# Varying an antibody Fv against a Cucumis oxidoreductase

The target is an iron-sulfur binding oxidoreductase from Cucumis: MSSDFGEHVGEHAGRKYQFRSGGAFRSIDNCAKDRVVVEIATWSLTVVSEKLQVELKLRAVVAAAIALFTKGKLYRFKIQVDAKTNCGSSVQTYDVEVWIPLVGKWEVRSHRLCS

The starting Fv, numbered sequentially along each chain, is: VH: EVKLHQSGAELVNPGASVKISCKAPGYSFINAFMEWVKQRPGHGLEWIGEIHPESDIINYNEKFKDKATFTADTSSNTAYMQLSSLTSDDSAVYYCAKFSFGYWGQGTTVTVSS VL: DIELTQSPSSMYASLGERVTITCKASQDVSTWLNWFQQKPGKSPKTLIYHATNLQDGVPSRFSGSGSGQDYSLIISSLEFEDMGIYYCLQTLYPPLTFGGGTKLELK

In silico complex, binder last:
Amino acid sequence: MSSDFGEHVGEHAGRKYQFRSGGAFRSIDNCAKDRVVVEIATWSLTVVSEKLQVELKLRAVVAAAIALFTKGKLYRFKIQVDAKTNCGSSVQTYDVEVWIPLVGKWEVRSHRLCS
Amino acid sequence: EVKLHQSGAELVNPGASVKISCKAPGYSFINAFMEWVKQRPGHGLEWIGEIHPESDIINYNEKFKDKATFTADTSSNTAYMQLSSLTSDDSAVYYCAKFSFGYWGQGTTVTVSS
Amino acid sequence: DIELTQSPSSMYASLGERVTITCKASQDVSTWLNWFQQKPGKSPKTLIYHATNLQDGVPSRFSGSGSGQDYSLIISSLEFEDMGIYYCLQTLYPPLTFGGGTKLELK
Repeated sequence: MSSDFGEHVGEHAGRKYQFRSGGAFRSIDNCAKDRVVVEIATWSLTVVSEKLQVELKLRAVVAAAIALFTKGKLYRFKIQVDAKTNCGSSVQTYDVEVWIPLVGKWEVRSHRLCS
Repeated sequence: EVKLHQSGAELVNPGASVKISCKAPGYSFINAFMEWVKQRPGHGLEWIGEIHPESDIINYNEKFKDKATFTADTSSNTAYMQLSSLTSDDSAVYYCAKFSFGYWGQGTTVTVSS
Repeated sequence: DIELTQSPSSMYASLGERVTITCKASQDVSTWLNWFQQKPGKSPKTLIYHATNLQDGVPSRFSGSGSGQDYSLIISSLEFEDMGIYYCLQTLYPPLTFGGGTKLELK
């Protein structure tokens, strides 16, 4: 639906995306420069950093996808970070899933260090 | 609580430049946009722009792109906004903010003499 | 640019009264809408972020609601310290934009 002029089901950052029923994920184009992606991913790193007791600095959002639900939006991010511990720093990549409800607080649903 | 500390009031001549600083705790400095806001009596609040210090993403309000320049120094956890070619319209209180405007600096008053 | 229209521009209310302030966006802002209070000579203090979330340290008498283009700030029981100017702010689309403010005065 590359030339669709009608309303789509759901949106990210005001841009409308065509979604399949059942909450399927769609990739977010140019995610590394997307203000909304960067804000949510950065927030998620503060949560993950606190849980792991490791300083995580955003390097780049490598990939992002969104799924829409009636009560909110679910984001998946692949985030490249600089991880700093008391033993030194390293570049790591995390998969992070963030729930953004229509009502209520944002929630990191999962995080995983990629190998 | 995140505490943002801005540099002090400035009294400057027309045509000059001024550089306002905003210091944040080191952990919070790198993991959120630093926002810049202008407030004048009778003109409300205006977003000047933002900088993401670690990733170097910078977004300017088009209205201010030839007026303001953002930089950041991650070693000192300080963001800067330079205002150039000052006129009386630039006399205002300027704020920094972080964490989706969850925390605001104390404000920096810039007065451009006539 | 997204325009935010606050209503009312000013109001009087009594202690203990329920107060509702509205913010209408010129287009859908998808709950990327904050509320903050500013008292004379002071920096802004954020009350609500992302339409419904109470900022840390803000009394629970404050709440936010809304979606799409229509948002509300509610003070369930007005207290003397709640006097000031209330603003909405959309954070979805650059340039980020502010409402014109609502001045809240006690009777």

All structures and outcomes here are computed predictions; none has been measured.

## Step 1: Heavy-chain N31S/F33G

Is predicted binding enhanced by heavy-chain N31S/F33G? No, it is greatly diminished. In the starting CDR-H1, Asn31 rests against target Thr42 and hydrogen-bonds to the backbone of target Leu56, while Phe33 covers target Val38. The variant cannot be placed reliably. Stripping an aromatic ring from a hydrophobic contact is a plausible cause, but either change could be responsible.

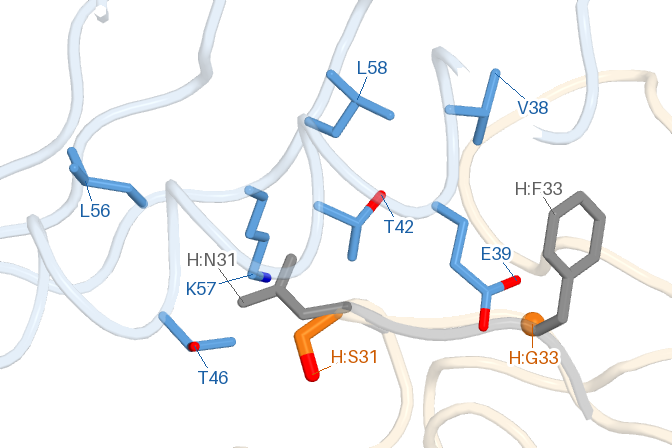
Heavy-chain N31S/F33G overlaid on the earlier pose, with old side chains gray, new ones orange and target residues, including Val38, Thr42 and Leu56, blue. Dashes in these pictures mark polar contacts in a single prediction; the description keeps to bonds found in a majority of the models.

## Step 2: Light-chain Y49S/L96G

What happens to modelled affinity when light-chain Y49S/L96G is introduced? It falls. Framework Tyr49 has no consistent contact with the target, whereas Leu96 in CDR-L3 lies against target Arg35. No dependable binding position emerges for the variant. Glycine may leave the arginine unsupported, though the tyrosine could matter indirectly.

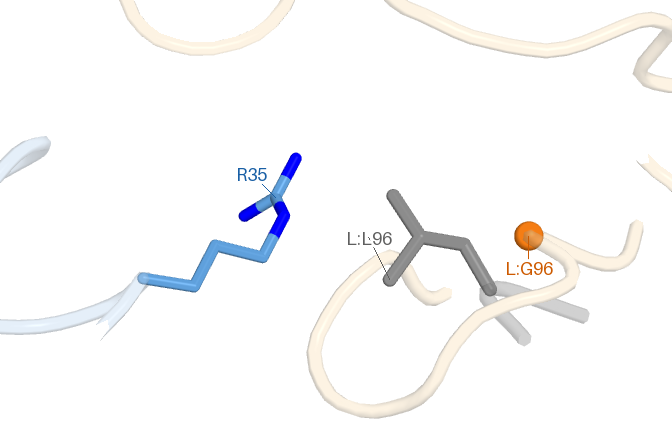
Light-chain L96G beside target Arg35.

## Step 3: Heavy-chain N31Q/S55R

Relative to the working design, still the starting Fv, is heavy-chain N31Q/S55R a tighter or a looser binder? Looser, by prediction, and its placement is uncertain. Glutamine may be too long to reproduce Asn31's hydrogen bond to target Leu56. Meanwhile, Ser55 only grazes target Arg59, and an arginine there could bring two positive charges together. We cannot separate these effects.

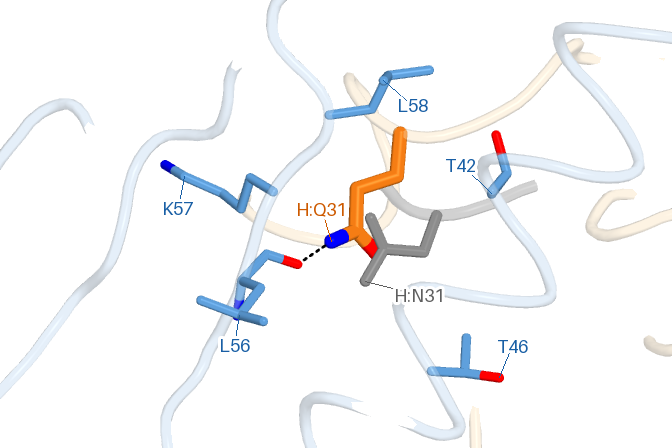
Heavy-chain N31Q near target Thr42, Leu56 and Lys57.

## Step 4: Light-chain L96V

Does light-chain L96V show enhanced affinity over the working design? No, predicted affinity is diminished. Leu96 touches target Arg35, and with valine the complex is no longer well defined. Valine is also hydrophobic, but it is shorter and branches closer to the backbone, which suggests that reach and shape matter here.

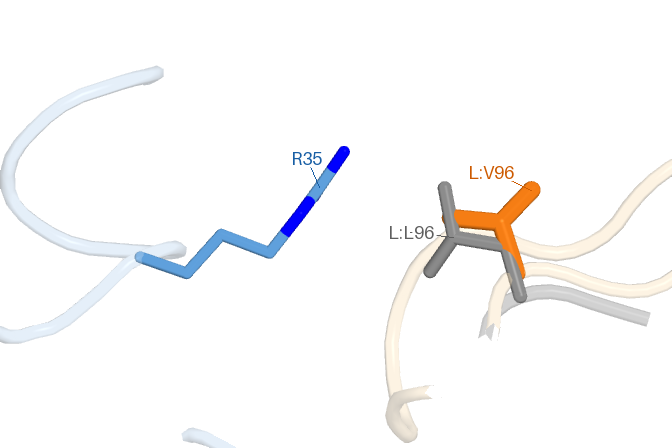
Light-chain L96V next to target Arg35.

## Step 5: Light-chain T91Q

Can we say that light-chain T91Q outperforms the working design? No, it is predicted to underperform in binding. Thr91 in CDR-L3 hydrogen-bonds to target Arg35 through its backbone. Glutamine could in principle keep that bond, yet the variant finds no convincing fit. Perhaps the longer side chain crowds the loop and displaces its backbone.

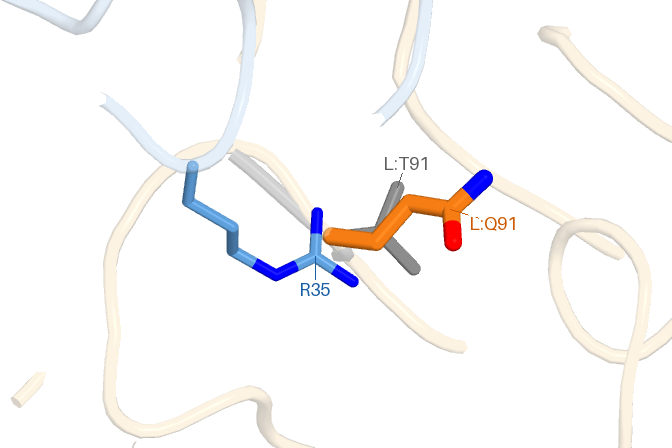
Light-chain T91Q with target Arg35.

## Step 6: Light-chain N53Y

Suppose we can afford only variants that improve binding: does light-chain N53Y qualify? It doesn't; computed binding goes down. Asn53 in CDR-L2 hydrogen-bonds to the backbone of target Gly104 and Lys105 and leans on that lysine. With tyrosine, the binding position is unresolved. A compact amide probably suits this loop's backbone better than a bulky ring does.

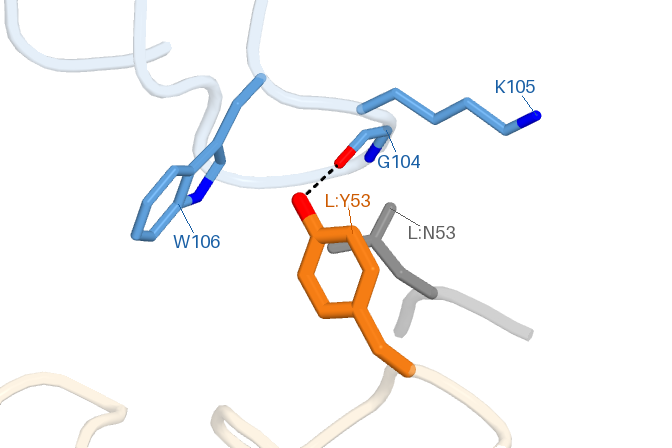
Light-chain N53Y by target Gly104, Lys105 and Trp106.

## Step 7: Heavy-chain A32T and light-chain L92A

Is binding enhanced by heavy-chain A32T with light-chain L92A? No, the prediction is essentially unaltered, so the working design stays. Heavy-chain position 32 just brushes target Thr42 with either residue, and light-chain Ala92 touches target Ala13 as leucine does. Elsewhere, packing is lost between heavy-chain Glu50 and target Arg35, and between light-chain Trp32 and target Glu39. Leucine's bulk seems dispensable, at least in this pairing.

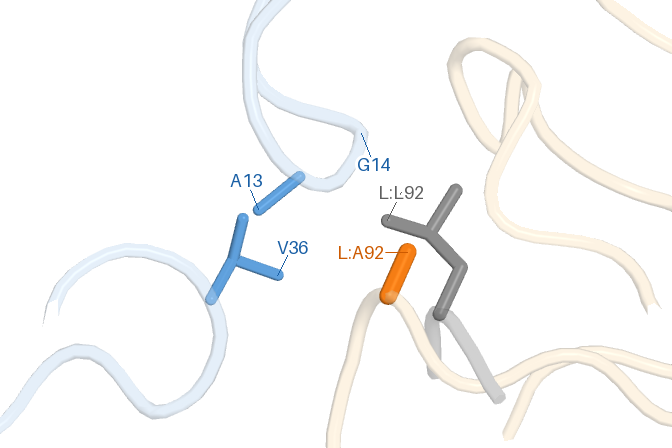
Light-chain L92A near target Ala13, Gly14 and Val36.

## Step 8: Heavy-chain F33M and light-chain L92P

What happens to affinity when heavy-chain F33M and light-chain L92P come in together? It is predicted to fall sharply. Phe33 and Leu92 meet target Val38 and Ala13 respectively, but the variant has no trustworthy placement. Methionine replaces a flat ring with a flexible chain, and proline restricts the CDR-L3 backbone. Either could spoil the fit.

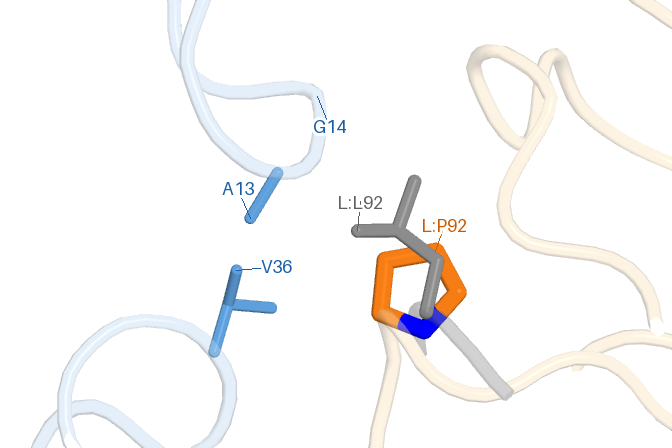
Light-chain L92P beside target Ala13, Gly14 and Val36.

## Step 9: Heavy-chain H52Y

Is heavy-chain H52Y a tighter or a looser binder than the working design? Tighter, as modelled, and it becomes the working design. Like histidine, Tyr52 in CDR-H2 sits against target Val38 and Leu58 and hydrogen-bonds to target Thr42. Its larger ring may fill this hydrophobic spot better while still offering a polar group.

Nearby, heavy-chain Phe33 gains contact with target Glu39. Heavy-chain Glu50 loses its packing against target Arg35 and comes close to the like-charged Glu39, so not every adjustment looks favorable.

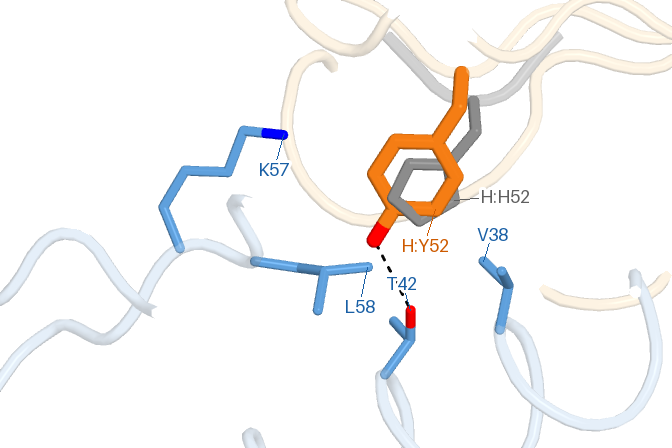
Heavy-chain H52Y among target Val38, Thr42 and Leu58.

## Step 10: Heavy-chain D56E and light-chain L92P

If only improved binding earns a place, does heavy-chain D56E with light-chain L92P qualify? It doesn't; expected binding drops steeply. In the working design, Asp56's backbone hydrogen-bonds to target Lys33, and Leu92 touches target Val36. The variant's position is unclear. Proline at 92 has now appeared in two large losses, which casts suspicion on it without isolating it.

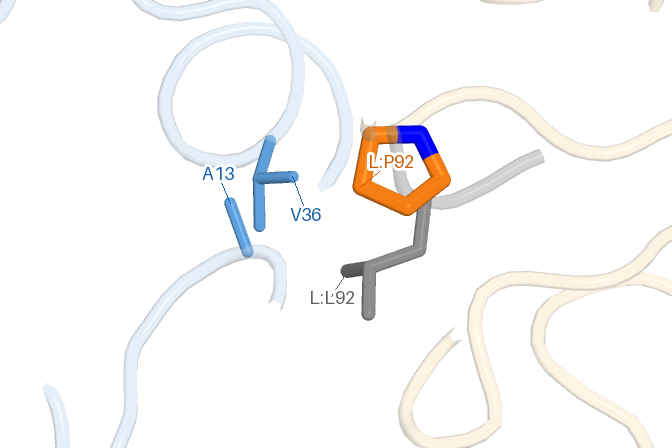
Light-chain L92P with target Ala13 and Val36.

## Step 11: Heavy-chain Y52D

Is predicted binding enhanced by heavy-chain Y52D? No, it is severely diminished, and no reliable complex emerges. Tyr52 spans target Val38 and Leu58 while bonding to Thr42. Aspartate is short and charged, so it probably cannot cover those hydrophobic side chains and would be costly to bury beside them.

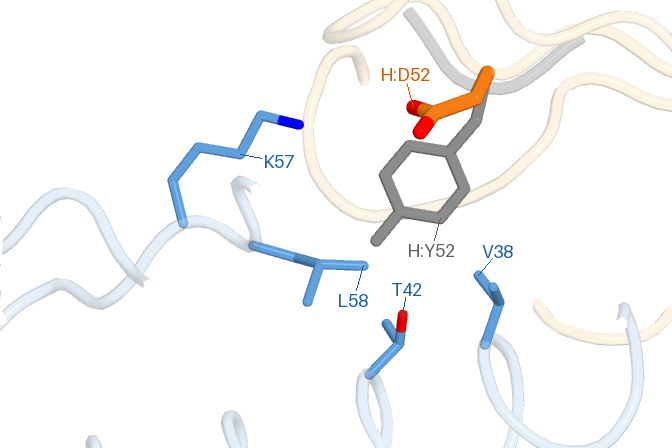
Heavy-chain Y52D overlaid on the earlier pose, near target Val38, Thr42 and Leu58.

## Step 12: Heavy-chain S55V and light-chain Y93S

What does affinity do when heavy-chain S55V and light-chain Y93S are introduced? Modelled affinity rises, and both changes join the working design. Ser55 has no consistent contact, whereas Val55 nestles against target Leu58 and hydrogen-bonds through its backbone to target Lys33. Heavy-chain Ile57 also gains contact with that lysine, and heavy-chain Glu50 is no longer close to target Glu39.

In exchange, Ser93 gives up tyrosine's hydrogen bond to target Glu11 and its packing against Ala13 and Gly14, and heavy-chain Tyr27 leaves target Glu55. The added hydrophobic contact makes valine the likelier contributor, but neither change is tested alone.

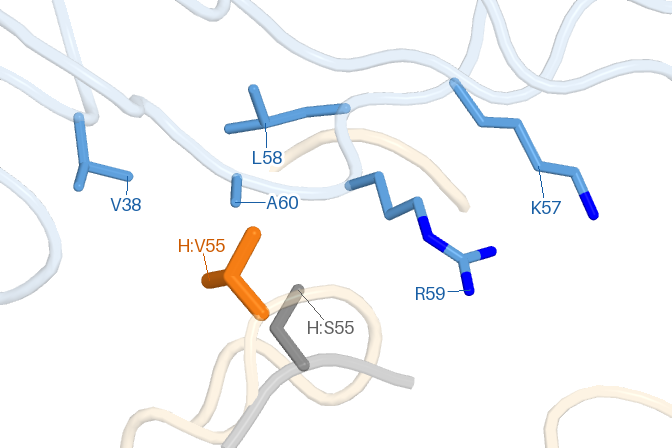
Heavy-chain S55V near target Val38, Leu58 and Arg59.

## Step 13: Heavy-chain Y52N and light-chain P94D

Does heavy-chain Y52N with light-chain P94D bind more tightly or more loosely than the working design? Far more loosely, the prediction says. Asn52 only skims target Val38, losing tyrosine's contacts with Leu58 and Thr42, while Asp94 loses proline's contact with target Arg35 and forms no steady salt bridge in return.

Heavy-chain Asn31 also loses a hydrogen bond to the backbone of target Leu58, and heavy-chain Ile57 leaves Val38. A new hydrogen bond from light-chain Ser30 to target Lys73 apparently cannot compensate for so much lost contact.

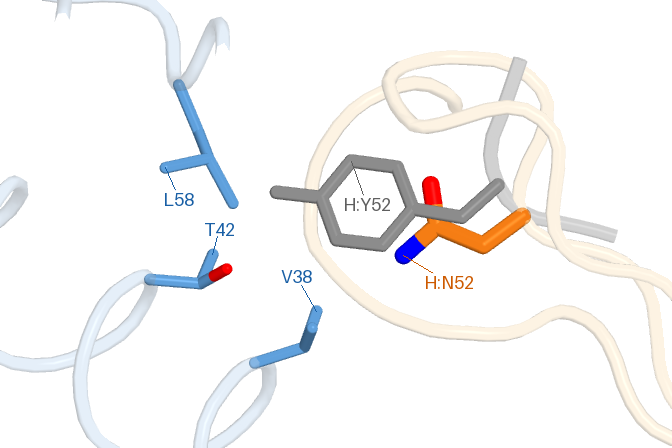
Heavy-chain Y52N beside target Val38, Thr42 and Leu58.

## Step 14: Heavy-chain N31D/E50D

Does heavy-chain N31D/E50D show enhanced affinity over the working design? No, computed affinity is much diminished. Asn31 lies against target Lys57 and bonds to the backbone of Leu58, whereas Asp31 merely grazes target Thr42. Asp50 keeps glutamate's salt bridge to target Arg35 but not its packing. The binder shifts, separating heavy-chain Phe33 from target Glu39 and breaking heavy-chain Val55's bond to target Lys33. Losing a hydrogen-bond donor at 31, reach at 50, or both may explain this.

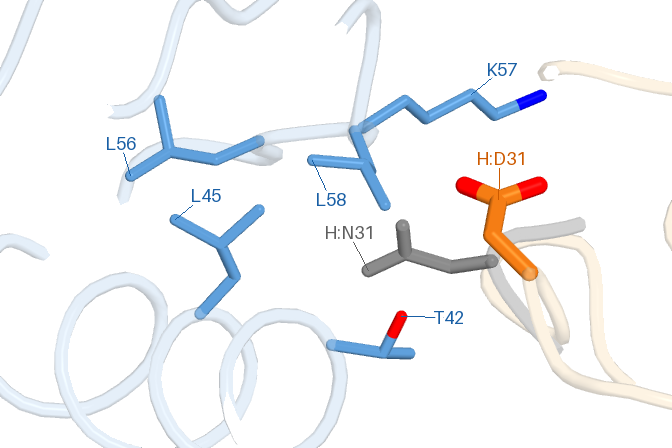
Heavy-chain N31D near target Thr42, Lys57 and Leu58.

## Step 15: Light-chain L96P

Is it fair to say that light-chain L96P outperforms the working design? No, its predicted binding is far poorer. Once again, replacing the leucine that rests on target Arg35 leaves the complex poorly defined. Glycine, valine and proline all lack leucine's reach, a plausible common thread, and proline may also distort the loop.

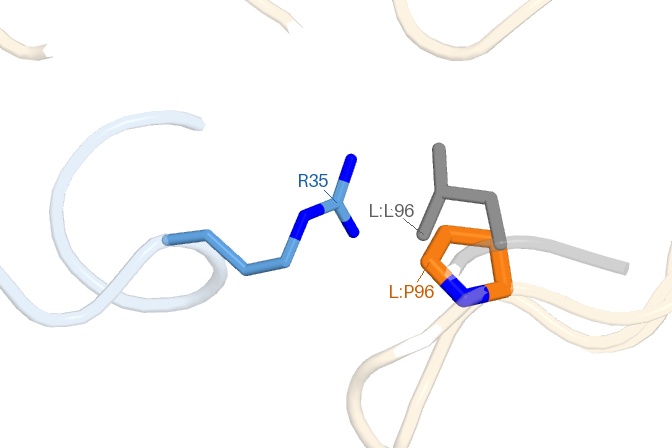
Light-chain L96P next to target Arg35.

## Step 16: Light-chain T31I/T91S

On a budget reserved for better binders, does light-chain T31I/T91S qualify? It does; predicted binding goes up, and both changes are kept. Thr31 in CDR-L1 hardly reaches target Leu102, but Ile31 settles against Ile100, Leu102 and Trp106, a hydrophobic patch that should suit it. Ser91 retains the backbone hydrogen bond to target Arg35, while heavy-chain Asn31 loses its bond to target Leu58. The contacts point to isoleucine, although serine's share is unknown.

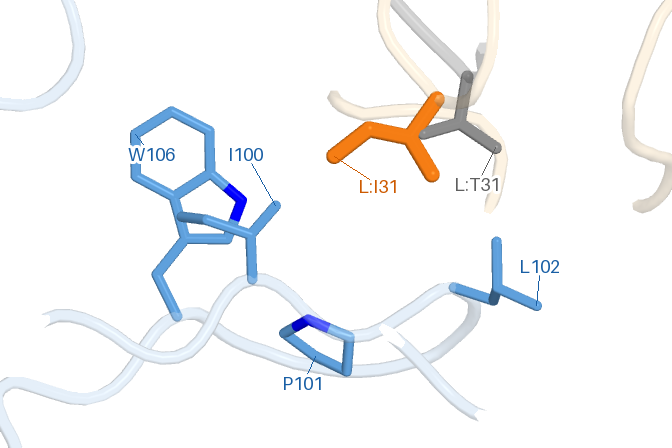
Light-chain T31I among target Ile100, Leu102 and Trp106.

## What this target wants

The best design overall carries heavy-chain H52Y/S55V and light-chain T31I/T91S/Y93S, and is predicted to bind far better than the start.

Its sequence is: VH: EVKLHQSGAELVNPGASVKISCKAPGYSFINAFMEWVKQRPGHGLEWIGEIYPEVDIINYNEKFKDKATFTADTSSNTAYMQLSSLTSDDSAVYYCAKFSFGYWGQGTTVTVSS VL: DIELTQSPSSMYASLGERVTITCKASQDVSIWLNWFQQKPGKSPKTLIYHATNLQDGVPSRFSGSGSGQDYSLIISSLEFEDMGIYYCLQSLSPPLTFGGGTKLELK

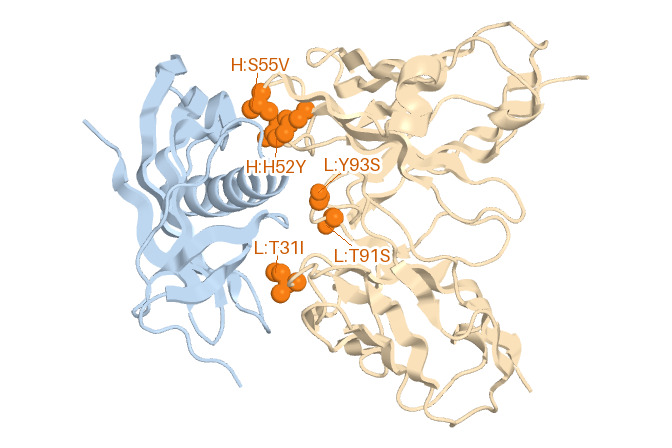
The whole final complex, with the target pale blue, the binder pale orange and side chains that differ from the start as orange spheres.

The predictions favor hydrophobic cover in two places. Around target Val38 and Leu58, they prefer heavy-chain Tyr52, whose ring packs while it hydrogen-bonds to Thr42, accompanied by heavy-chain Phe33 and Val55. Around target Ile100, Leu102 and Trp106, they favor the design with light-chain Ile31 beside Trp32. Among the gains, only tyrosine's is isolated.

Target Arg35 is held by the acidic heavy-chain Glu35 and Glu50, by packing from light-chain Pro94 and Leu96, and by the backbone of a small residue at light-chain 91. Asparagine is preferred to tyrosine at light-chain 53, and seems worth keeping at heavy-chain 31, though it is only ever changed alongside another residue.

The predictions discourage short polar residues at heavy-chain 52, shortening light-chain Leu96, glutamine at light-chain 91 and, less certainly, proline at light-chain 92 or removing the ring of heavy-chain Phe33.